# Antibody Fv substitutions against a Bacillaceae helix-turn-helix transcriptional regulator

The target is a helix-turn-helix transcriptional regulator from Bacillaceae, or possibly one domain of it: MIIKAKLNEFTSTRIKKGFSQRGLGRAANLSGALINQIESNDRNPSPESAKKICDVLQVNFDDIFFTESVCKSEQEKQII

The starting Fv, numbered sequentially along each chain: VH: QVHLVQSGAEVKKPGASVKVSCKASGYTFTRYNMHWVRQAPGQRLEWMGWIYPKQDVARYSQKFQDRVTITRDTSASTAYMELSSLRSEDTAVYYCALLPRPGSSFYLDIWGQGTMVTVSS VL: DIVMTQSPDSLAVSLGERATINCKSSQNLYDDDIGENLLAWYQQKPGQPPKLLFYWASNRASGVPDRFSGSGSGTDFTLTISSLQAEDVAVYYCHQLLIQPYTFGGGTKVEIK

Backbone model:
Amino acid sequence: MIIKAKLNEFTSTRIKKGFSQRGLGRAANLSGALINQIESNDRNPSPESAKKICDVLQVNFDDIFFTESVCKSEQEKQII
Amino acid sequence: QVHLVQSGAEVKKPGASVKVSCKASGYTFTRYNMHWVRQAPGQRLEWMGWIYPKQDVARYSQKFQDRVTITRDTSASTAYMELSSLRSEDTAVYYCALLPRPGSSFYLDIWGQGTMVTVSS
Amino acid sequence: DIVMTQSPDSLAVSLGERATINCKSSQNLYDDDIGENLLAWYQQKPGQPPKLLFYWASNRASGVPDRFSGSGSGTDFTLTISSLQAEDVAVYYCHQLLIQPYTFGGGTKVEIK
């Protein structure tokens, strides 16, 4: 199981709550780069990081995140 | 056996639009961002934006925000980049690409063959 | 935006000699969570798309010869070709993947002297 952001929902929620990516990072004790990478689909957050973000934004996990099965991604390891 | 195959070269007049296609095969098209990068003759590579096909979310470099639209057709495993209001300085080779992802246990380095777009008055 | 500055703009090196390419970023590229510097090196030959040489500064991509090495951290990075071969004539680019927009360096053209 990996965690992925609902990209539009994540970005909209962050902006409406008055956070820059860097500001959200500071408030959640995470880097601004991590927030940027999550919003870019370049990084899957840990469960701990996802919880910290949800707590700061005062939203439920399912409002901005979802989970995906890792087993179906085994075929992707043969790309490179 | 992962391939990105782009549409053919185009010649356009200033003010026109161009739409370049990028057909993917050999991997799950919806899983990874598809990036678009261009290169004018003798110039550096210039990142334009990406699309995440699963969520149909596209983001653009601020430079291109007003003129670029990136879309996809998941049933055709194909991404598209459309650049409008073309100028002579938009003459470049346009690439689609899968780029490395932070924190991944593997790396992506798959590029389309490039599409030459020539804008001449 | 993170500005990527390469030096030199062009470099002429005799066959078998060392070529050294420098890349500087306007911001620290080190990602504390991953423990990597989010910089890539690409090689591009005429009429071809770029080919990845190194990801995260020093991790070698598949098929890249041992004479190539990537090093550096933070804001200063180096690509070294220990013994230049004829097939190494190309333009080399550094590229940051820390924060969008994902910017490239201006390139370094390597030629045989």

All structures and binding effects here are computed, and none is measured.

## Step 1: heavy-chain Thr28Ile/Trp50Tyr

Predicted affinity decreases with Thr28Ile/Trp50Tyr. Position 28 has no stable target contact either way. In CDR-H2, Trp50 lies against target Leu7 and Ser40, while the smaller tyrosine hydrogen-bonds to Ser40 and touches Asp42 but leaves Leu7. The Fv shifts, losing the heavy-chain Lys54 salt bridge and Gln55 backbone hydrogen bonds to the target, which may outweigh the new polar contacts.

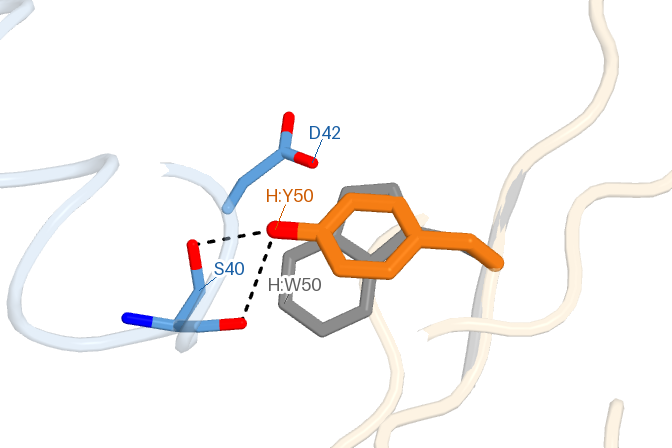
Heavy-chain Trp50Tyr near target Ser40 and Asp42, with the old binder overlaid on the new pose (old side chain gray, new orange, target blue). These views use one predicted model apiece and draw its polar contacts as dashes; a bond that most other predictions lack is treated as absent in the text.

## Step 2: heavy-chain Arg59Val/Tyr107Leu

Arg59Val/Tyr107Leu scores far below the template, which is still the starting design. Arg59 in CDR-H2 hydrogen-bonds to Asn8 and Thr11 on a target helix, something a short, nonpolar valine cannot do. In CDR-H3, Leu107 keeps the tyrosine's contact with target Ile80, so the missing arginine is the likelier cause.

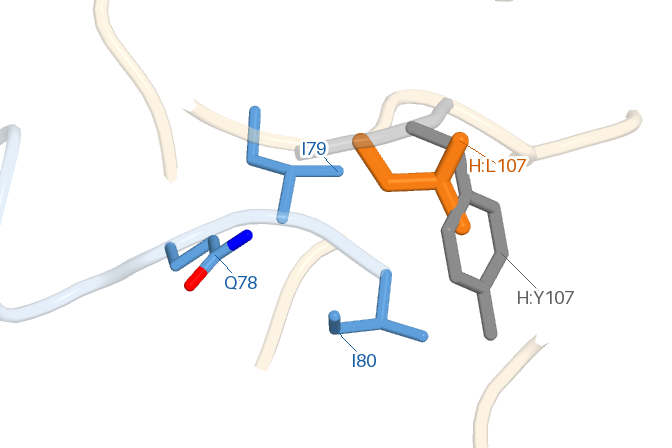
Heavy-chain Tyr107Leu with target Gln78, Ile79 and Ile80.

## Step 3: heavy-chain Asn33His/Lys54Phe

With Asn33His/Lys54Phe, the Fv is predicted to bind far worse. In the template, Asn33 of CDR-H1 hydrogen-bonds to target Asn41 and the Ser40 backbone, and Lys54 of CDR-H2 forms a salt bridge with target Glu68. Phenylalanine cannot supply that charge, but the variant has no reliable modelled placement, so its actual contacts are unknown.

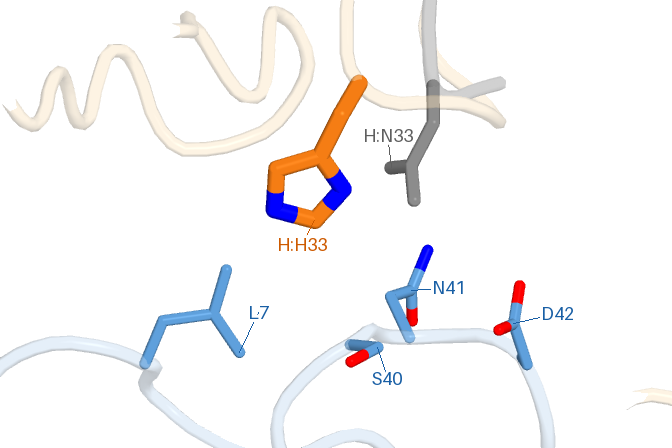
Heavy-chain Asn33His with target Leu7, Ser40, Asn41 and Asp42.

## Step 4: heavy-chain Asn33His and light-chain Ile34Met

Heavy-chain Asn33His with light-chain Ile34Met is expected to hurt badly. Ile34 in CDR-L1 normally rests against target Arg43, and methionine keeps its hydrophobic character. Again the complex cannot be modelled with confidence, which points toward the shared histidine: its ring may not fit where the compact amide does.

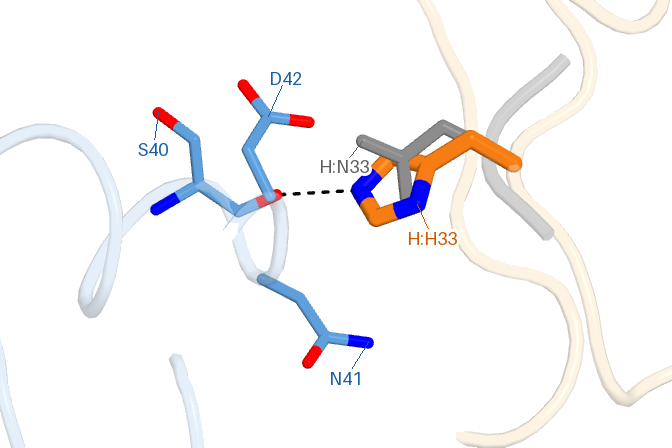
Heavy-chain Asn33His beside target Ser40, Asn41 and Asp42.

## Step 5: heavy-chain Arg31Tyr/Tyr107Ile

Arg31Tyr/Tyr107Ile leaves predicted affinity about the same. Arg31 in CDR-H1 only grazes target Lys4 and Asn41, whereas tyrosine settles against Val70 and Gln75. Ile107 gives up the contact with target Ile80. Gains and losses may cancel, or contacts near the target's C-terminus may count for little.

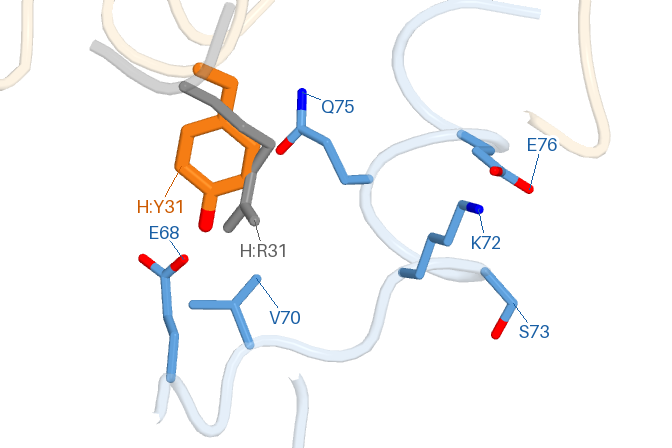
Heavy-chain Arg31Tyr with target Glu68, Val70, Gln75 and nearby residues.

## Step 6: heavy-chain Tyr27Val/Thr28His

Tyr27Val/Thr28His scores level with the template. Neither CDR-H1 position engages the target consistently, before or after. Heavy-chain Ile110 loses touch with target Ile80 at no evident cost, another sign that this tail contributes little.

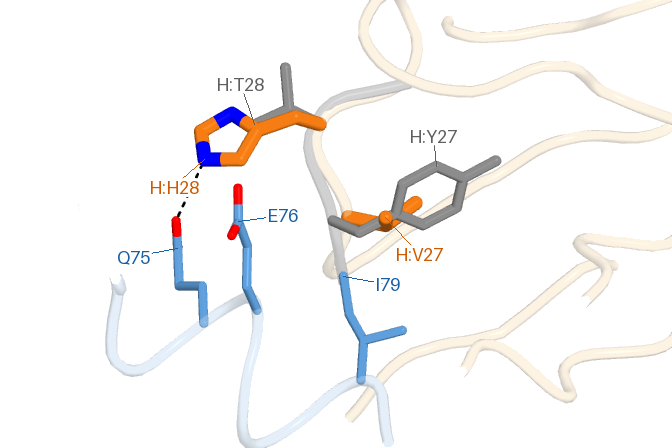
Heavy-chain Tyr27Val/Thr28His with target Gln75, Glu76 and Ile79.

## Step 7: heavy-chain Arg59Ile/Leu108Ile

Predicted affinity decreases sharply for Arg59Ile/Leu108Ile. Ile108 in CDR-H3 preserves the contact with target Ile79, but Ile59 abandons the hydrogen bonds to target Asn8 and Thr11. New hydrogen bonds from heavy-chain Arg31 and Arg101 do not compensate. As in step 2, position 59 appears to need a long hydrogen-bond donor.

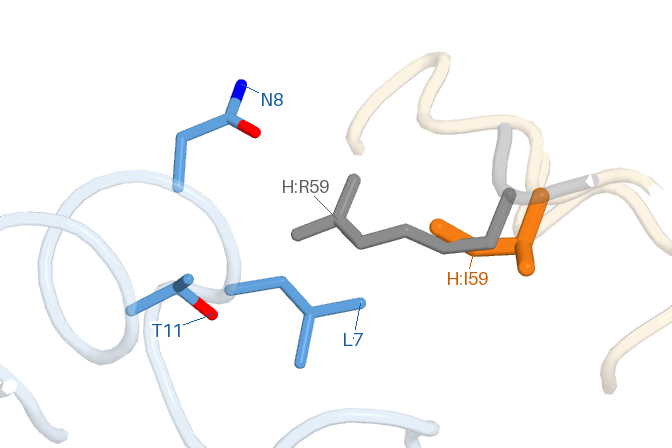
Heavy-chain Arg59Ile with target Leu7, Asn8 and Thr11.

## Step 8: heavy-chain Gln55His/Arg101Phe

The Gln55His/Arg101Phe variant is predicted to bind much worse. Gln55 in CDR-H2 hydrogen-bonds to the backbone of target Ala5 and Leu7, while histidine makes no lasting contact. In CDR-H3, Phe101 still touches target Asp42 and removes a positive charge near Lys4, but loses arginine's hydrogen bond to the Asn41 backbone. The Fv also shifts, and either substitution could be responsible.

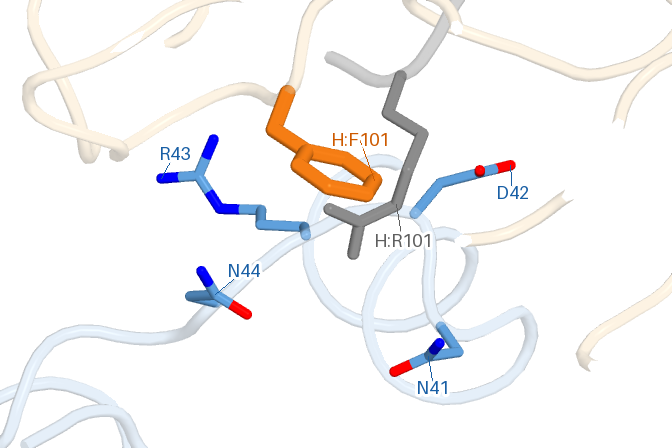
Heavy-chain Arg101Phe with target Asn41, Asp42, Arg43 and Asn44.

## Step 9: heavy-chain Asn33His/Asp109Ser

Asn33His/Asp109Ser scores well below the template, by a large margin. Asp109 in CDR-H3 has no regular target contact to lose, yet the modelled placement is again unreliable. Asn33His is never tested alone, but the same result with three different partners strongly implicates it.

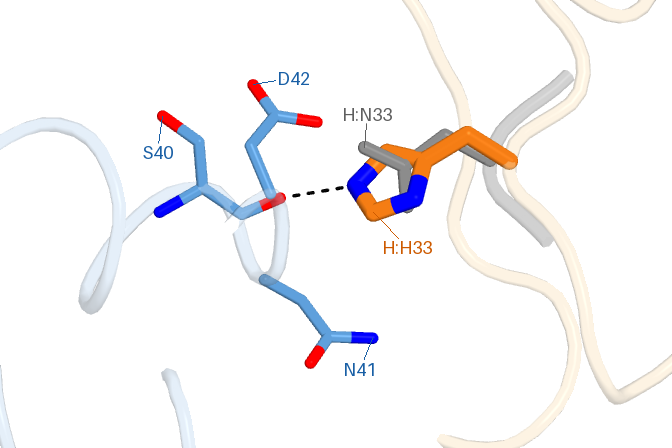
Heavy-chain Asn33His near target Ser40, Asn41 and Asp42.

## Step 10: heavy-chain Tyr52Thr/Gln55Met

Tyr52Thr/Gln55Met is expected to hurt considerably. In CDR-H2, Thr52 retains tyrosine's contacts with target Leu7 and Asn41 and adds a hydrogen bond to Asn41. Met55 lies against target Leu7 and Phe66 but cannot reproduce glutamine's backbone hydrogen bonds. Hydrophobic contact seems a poor trade for them, although losing the Tyr52 ring may also matter.

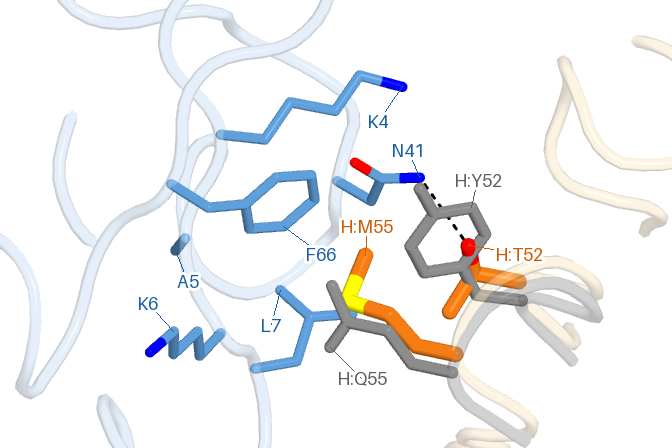
Heavy-chain Tyr52Thr/Gln55Met with target Ala5, Leu7, Asn41, Phe66 and nearby residues.

## Step 11: heavy-chain Leu99Phe and light-chain Gln100His

Predicted affinity increases with heavy-chain Leu99Phe and light-chain Gln100His, and this variant becomes the template. Gln100 in CDR-L3 hydrogen-bonds to target Ser40. Histidine instead leans on Ser40 and hydrogen-bonds to Asp42, while its backbone bonds to target Asn36. Position 99 in CDR-H3 has no persistent target contact with either side chain, but heavy-chain Arg101 no longer sits close to the like-charged target Lys4. Both the added polar contacts and the reduced repulsion could contribute.

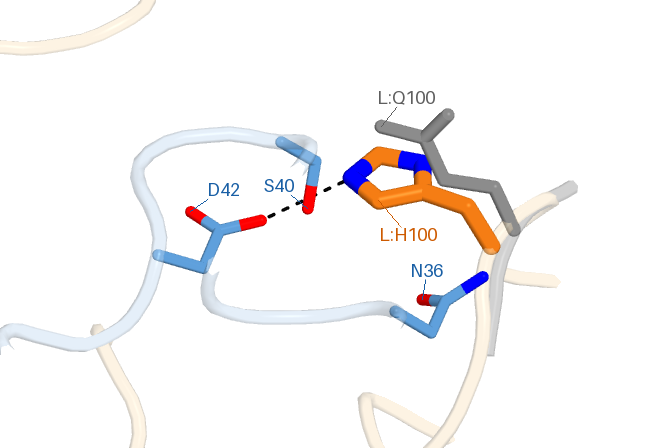
Light-chain Gln100His with target Asn36, Ser40 and Asp42.

## Step 12: heavy-chain Gln55Trp and light-chain Asp31Gln

Heavy-chain Gln55Trp with light-chain Asp31Gln scores far below the new template. Trp55 touches target Phe66 but forfeits the backbone hydrogen bonds to Ala5 and Leu7, as histidine and methionine did. In CDR-L1, the neutral Gln31 exchanges a salt bridge with target Arg43 for a hydrogen bond to Gln37. Heavy-chain Arg101 also returns toward target Lys4, so several losses may add up.

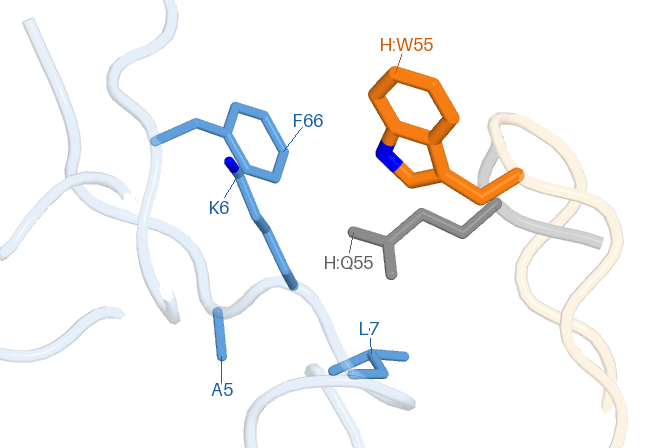
Heavy-chain Gln55Trp with target Ala5, Lys6, Leu7 and Phe66.

## Step 13: heavy-chain Tyr32Arg/Ser105Gly

Tyr32Arg/Ser105Gly is predicted to bind better and is carried forward. Neither position holds a target contact before or after, so direct interactions do not explain the gain. The Fv repositions: heavy-chain Phe99 meets target Asp42, Pro102 moves from target Gln37 to Asn41 and Arg43, and Arg101 releases target Asn41 and Asp42. Glycine's flexibility may let CDR-H3 settle differently, though Arg32 in CDR-H1 could also play a part.

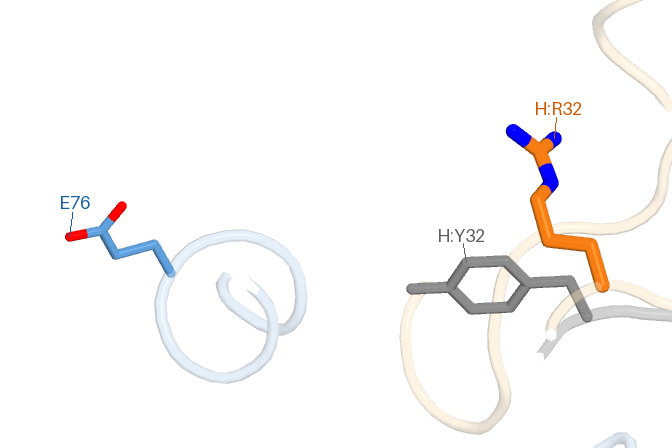
Heavy-chain Tyr32Arg with target Glu76.

## Step 14: heavy-chain Arg101Lys/Ser104Gly

Arg101Lys/Ser104Gly makes no appreciable difference to predicted affinity, so the template stays. Arg101 now only brushes target Glu74 and Gln78, and lysine keeps the charge and a marginal contact with Glu74. Position 104 stays unengaged. Heavy-chain Gly103 loses its backbone hydrogen bond with target Asp42 while Pro102 gains contact there, perhaps an even exchange.

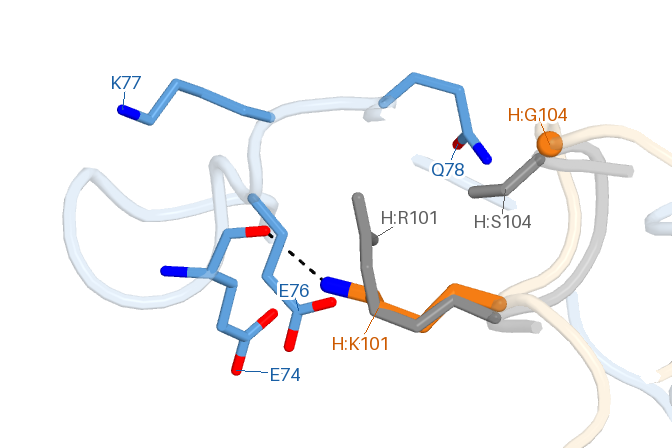
Heavy-chain Arg101Lys/Ser104Gly with target Glu74, Glu76, Lys77 and Gln78.

## Step 15: heavy-chain Phe106Asp and light-chain Leu98Tyr

Heavy-chain Phe106Asp with light-chain Leu98Tyr is expected to help, and both join the template. Phe106 in CDR-H3 lies against the polar target residues Gln37 and Asp42. Aspartate hydrogen-bonds to Gln37 and forms a salt bridge with Arg43, plausibly a better match despite the nearby negative Asp42. Tyr98 in CDR-L3 keeps the contact with target Ala33 but drops a backbone hydrogen bond to Gln37.

Light-chain Asp31 and Asp33 leave target Arg43 and hydrogen-bond to target Ser31 instead, while light-chain His100 loses its bond to target Asn36. The gain may reflect this whole rearrangement and cannot be assigned to either substitution.

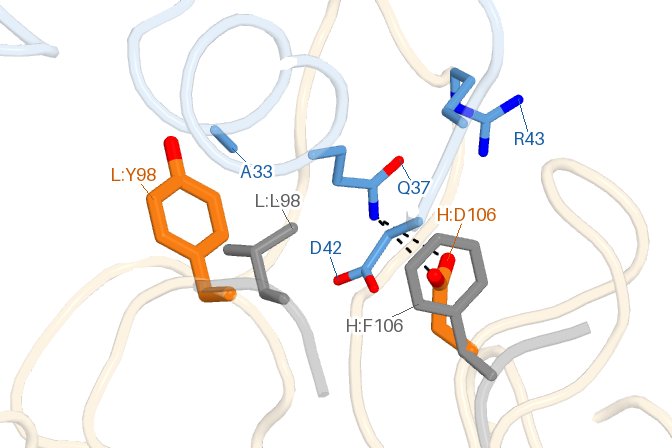
Heavy-chain Phe106Asp and light-chain Leu98Tyr with target Ala33, Gln37, Asp42 and Arg43.

## Step 16: heavy-chain Gly103Tyr and light-chain Trp56Tyr

For heavy-chain Gly103Tyr with light-chain Trp56Tyr, predicted affinity decreases. Gly103 in CDR-H3 makes a backbone-to-backbone hydrogen bond with target Asp42. Tyrosine replaces it with a hydrogen bond to Gln37 and contacts with Gln37 and Arg43. Position 56 in CDR-L2 loses only a glancing contact with target Arg43. The Fv shifts, and heavy-chain Arg59 lets go of target Thr11, suggesting that bulk at 103 disturbs the wider fit.

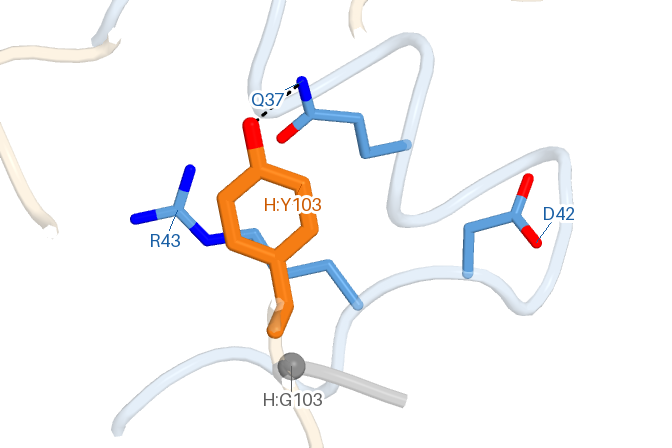
Heavy-chain Gly103Tyr with target Gln37, Asp42 and Arg43.

## The resulting design and what the target favors

The best design is the step 15 template, carrying heavy-chain Tyr32Arg/Leu99Phe/Ser105Gly/Phe106Asp and light-chain Leu98Tyr/Gln100His. It is predicted to bind far better than the start, with a confidently modelled interface.

Its sequence: VH: QVHLVQSGAEVKKPGASVKVSCKASGYTFTRRNMHWVRQAPGQRLEWMGWIYPKQDVARYSQKFQDRVTITRDTSASTAYMELSSLRSEDTAVYYCALFPRPGSGDYLDIWGQGTMVTVSS VL: DIVMTQSPDSLAVSLGERATINCKSSQNLYDDDIGENLLAWYQQKPGQPPKLLFYWASNRASGVPDRFSGSGSGTDFTLTISSLQAEDVAVYYCHQLYIHPYTFGGGTKVEIK

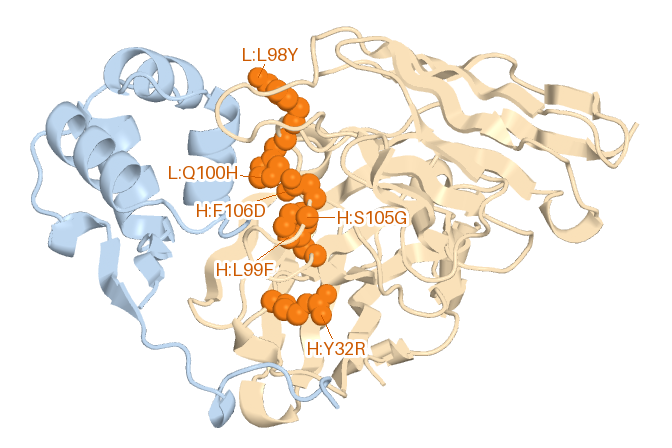
The whole final complex, with the target pale blue, the binder pale orange and side chains differing from the start as orange spheres.

The predictions favor keeping the heavy chain's polar anchors: Asn33 for target Ser40 and Asn41, Gln55 for the backbone of target Ala5 and Leu7, and Arg59 for target Asn8 and Thr11. Beside them, heavy-chain Trp50, Tyr52 and Val57 cover target Leu7 with nonpolar surface, and Lys54 pairs with target Glu68.

Around target Gln37, Asp42 and Arg43, the favored CDR-H3 has Phe99, Pro102, glycines at 103 and 105, and an acidic side chain at 106. On the light chain, Asp31 and Asp33 hydrogen-bond to target Ser31, Ile34 and Tyr98 cover target Ala33, and Tyr102 hydrogen-bonds to target Asn36 and Asp42. Light-chain His100 arrives with a predicted gain but has no clear contact in the final model.

Because substitutions come in pairs, these individual preferences remain inferences. The predictions argue against histidine at heavy-chain 33, branched aliphatic residues at 59, aromatic or hydrophobic replacements at 55, and bulk at 103. Contact with target Ile79 and Ile80 appears dispensable, and the best design does without it.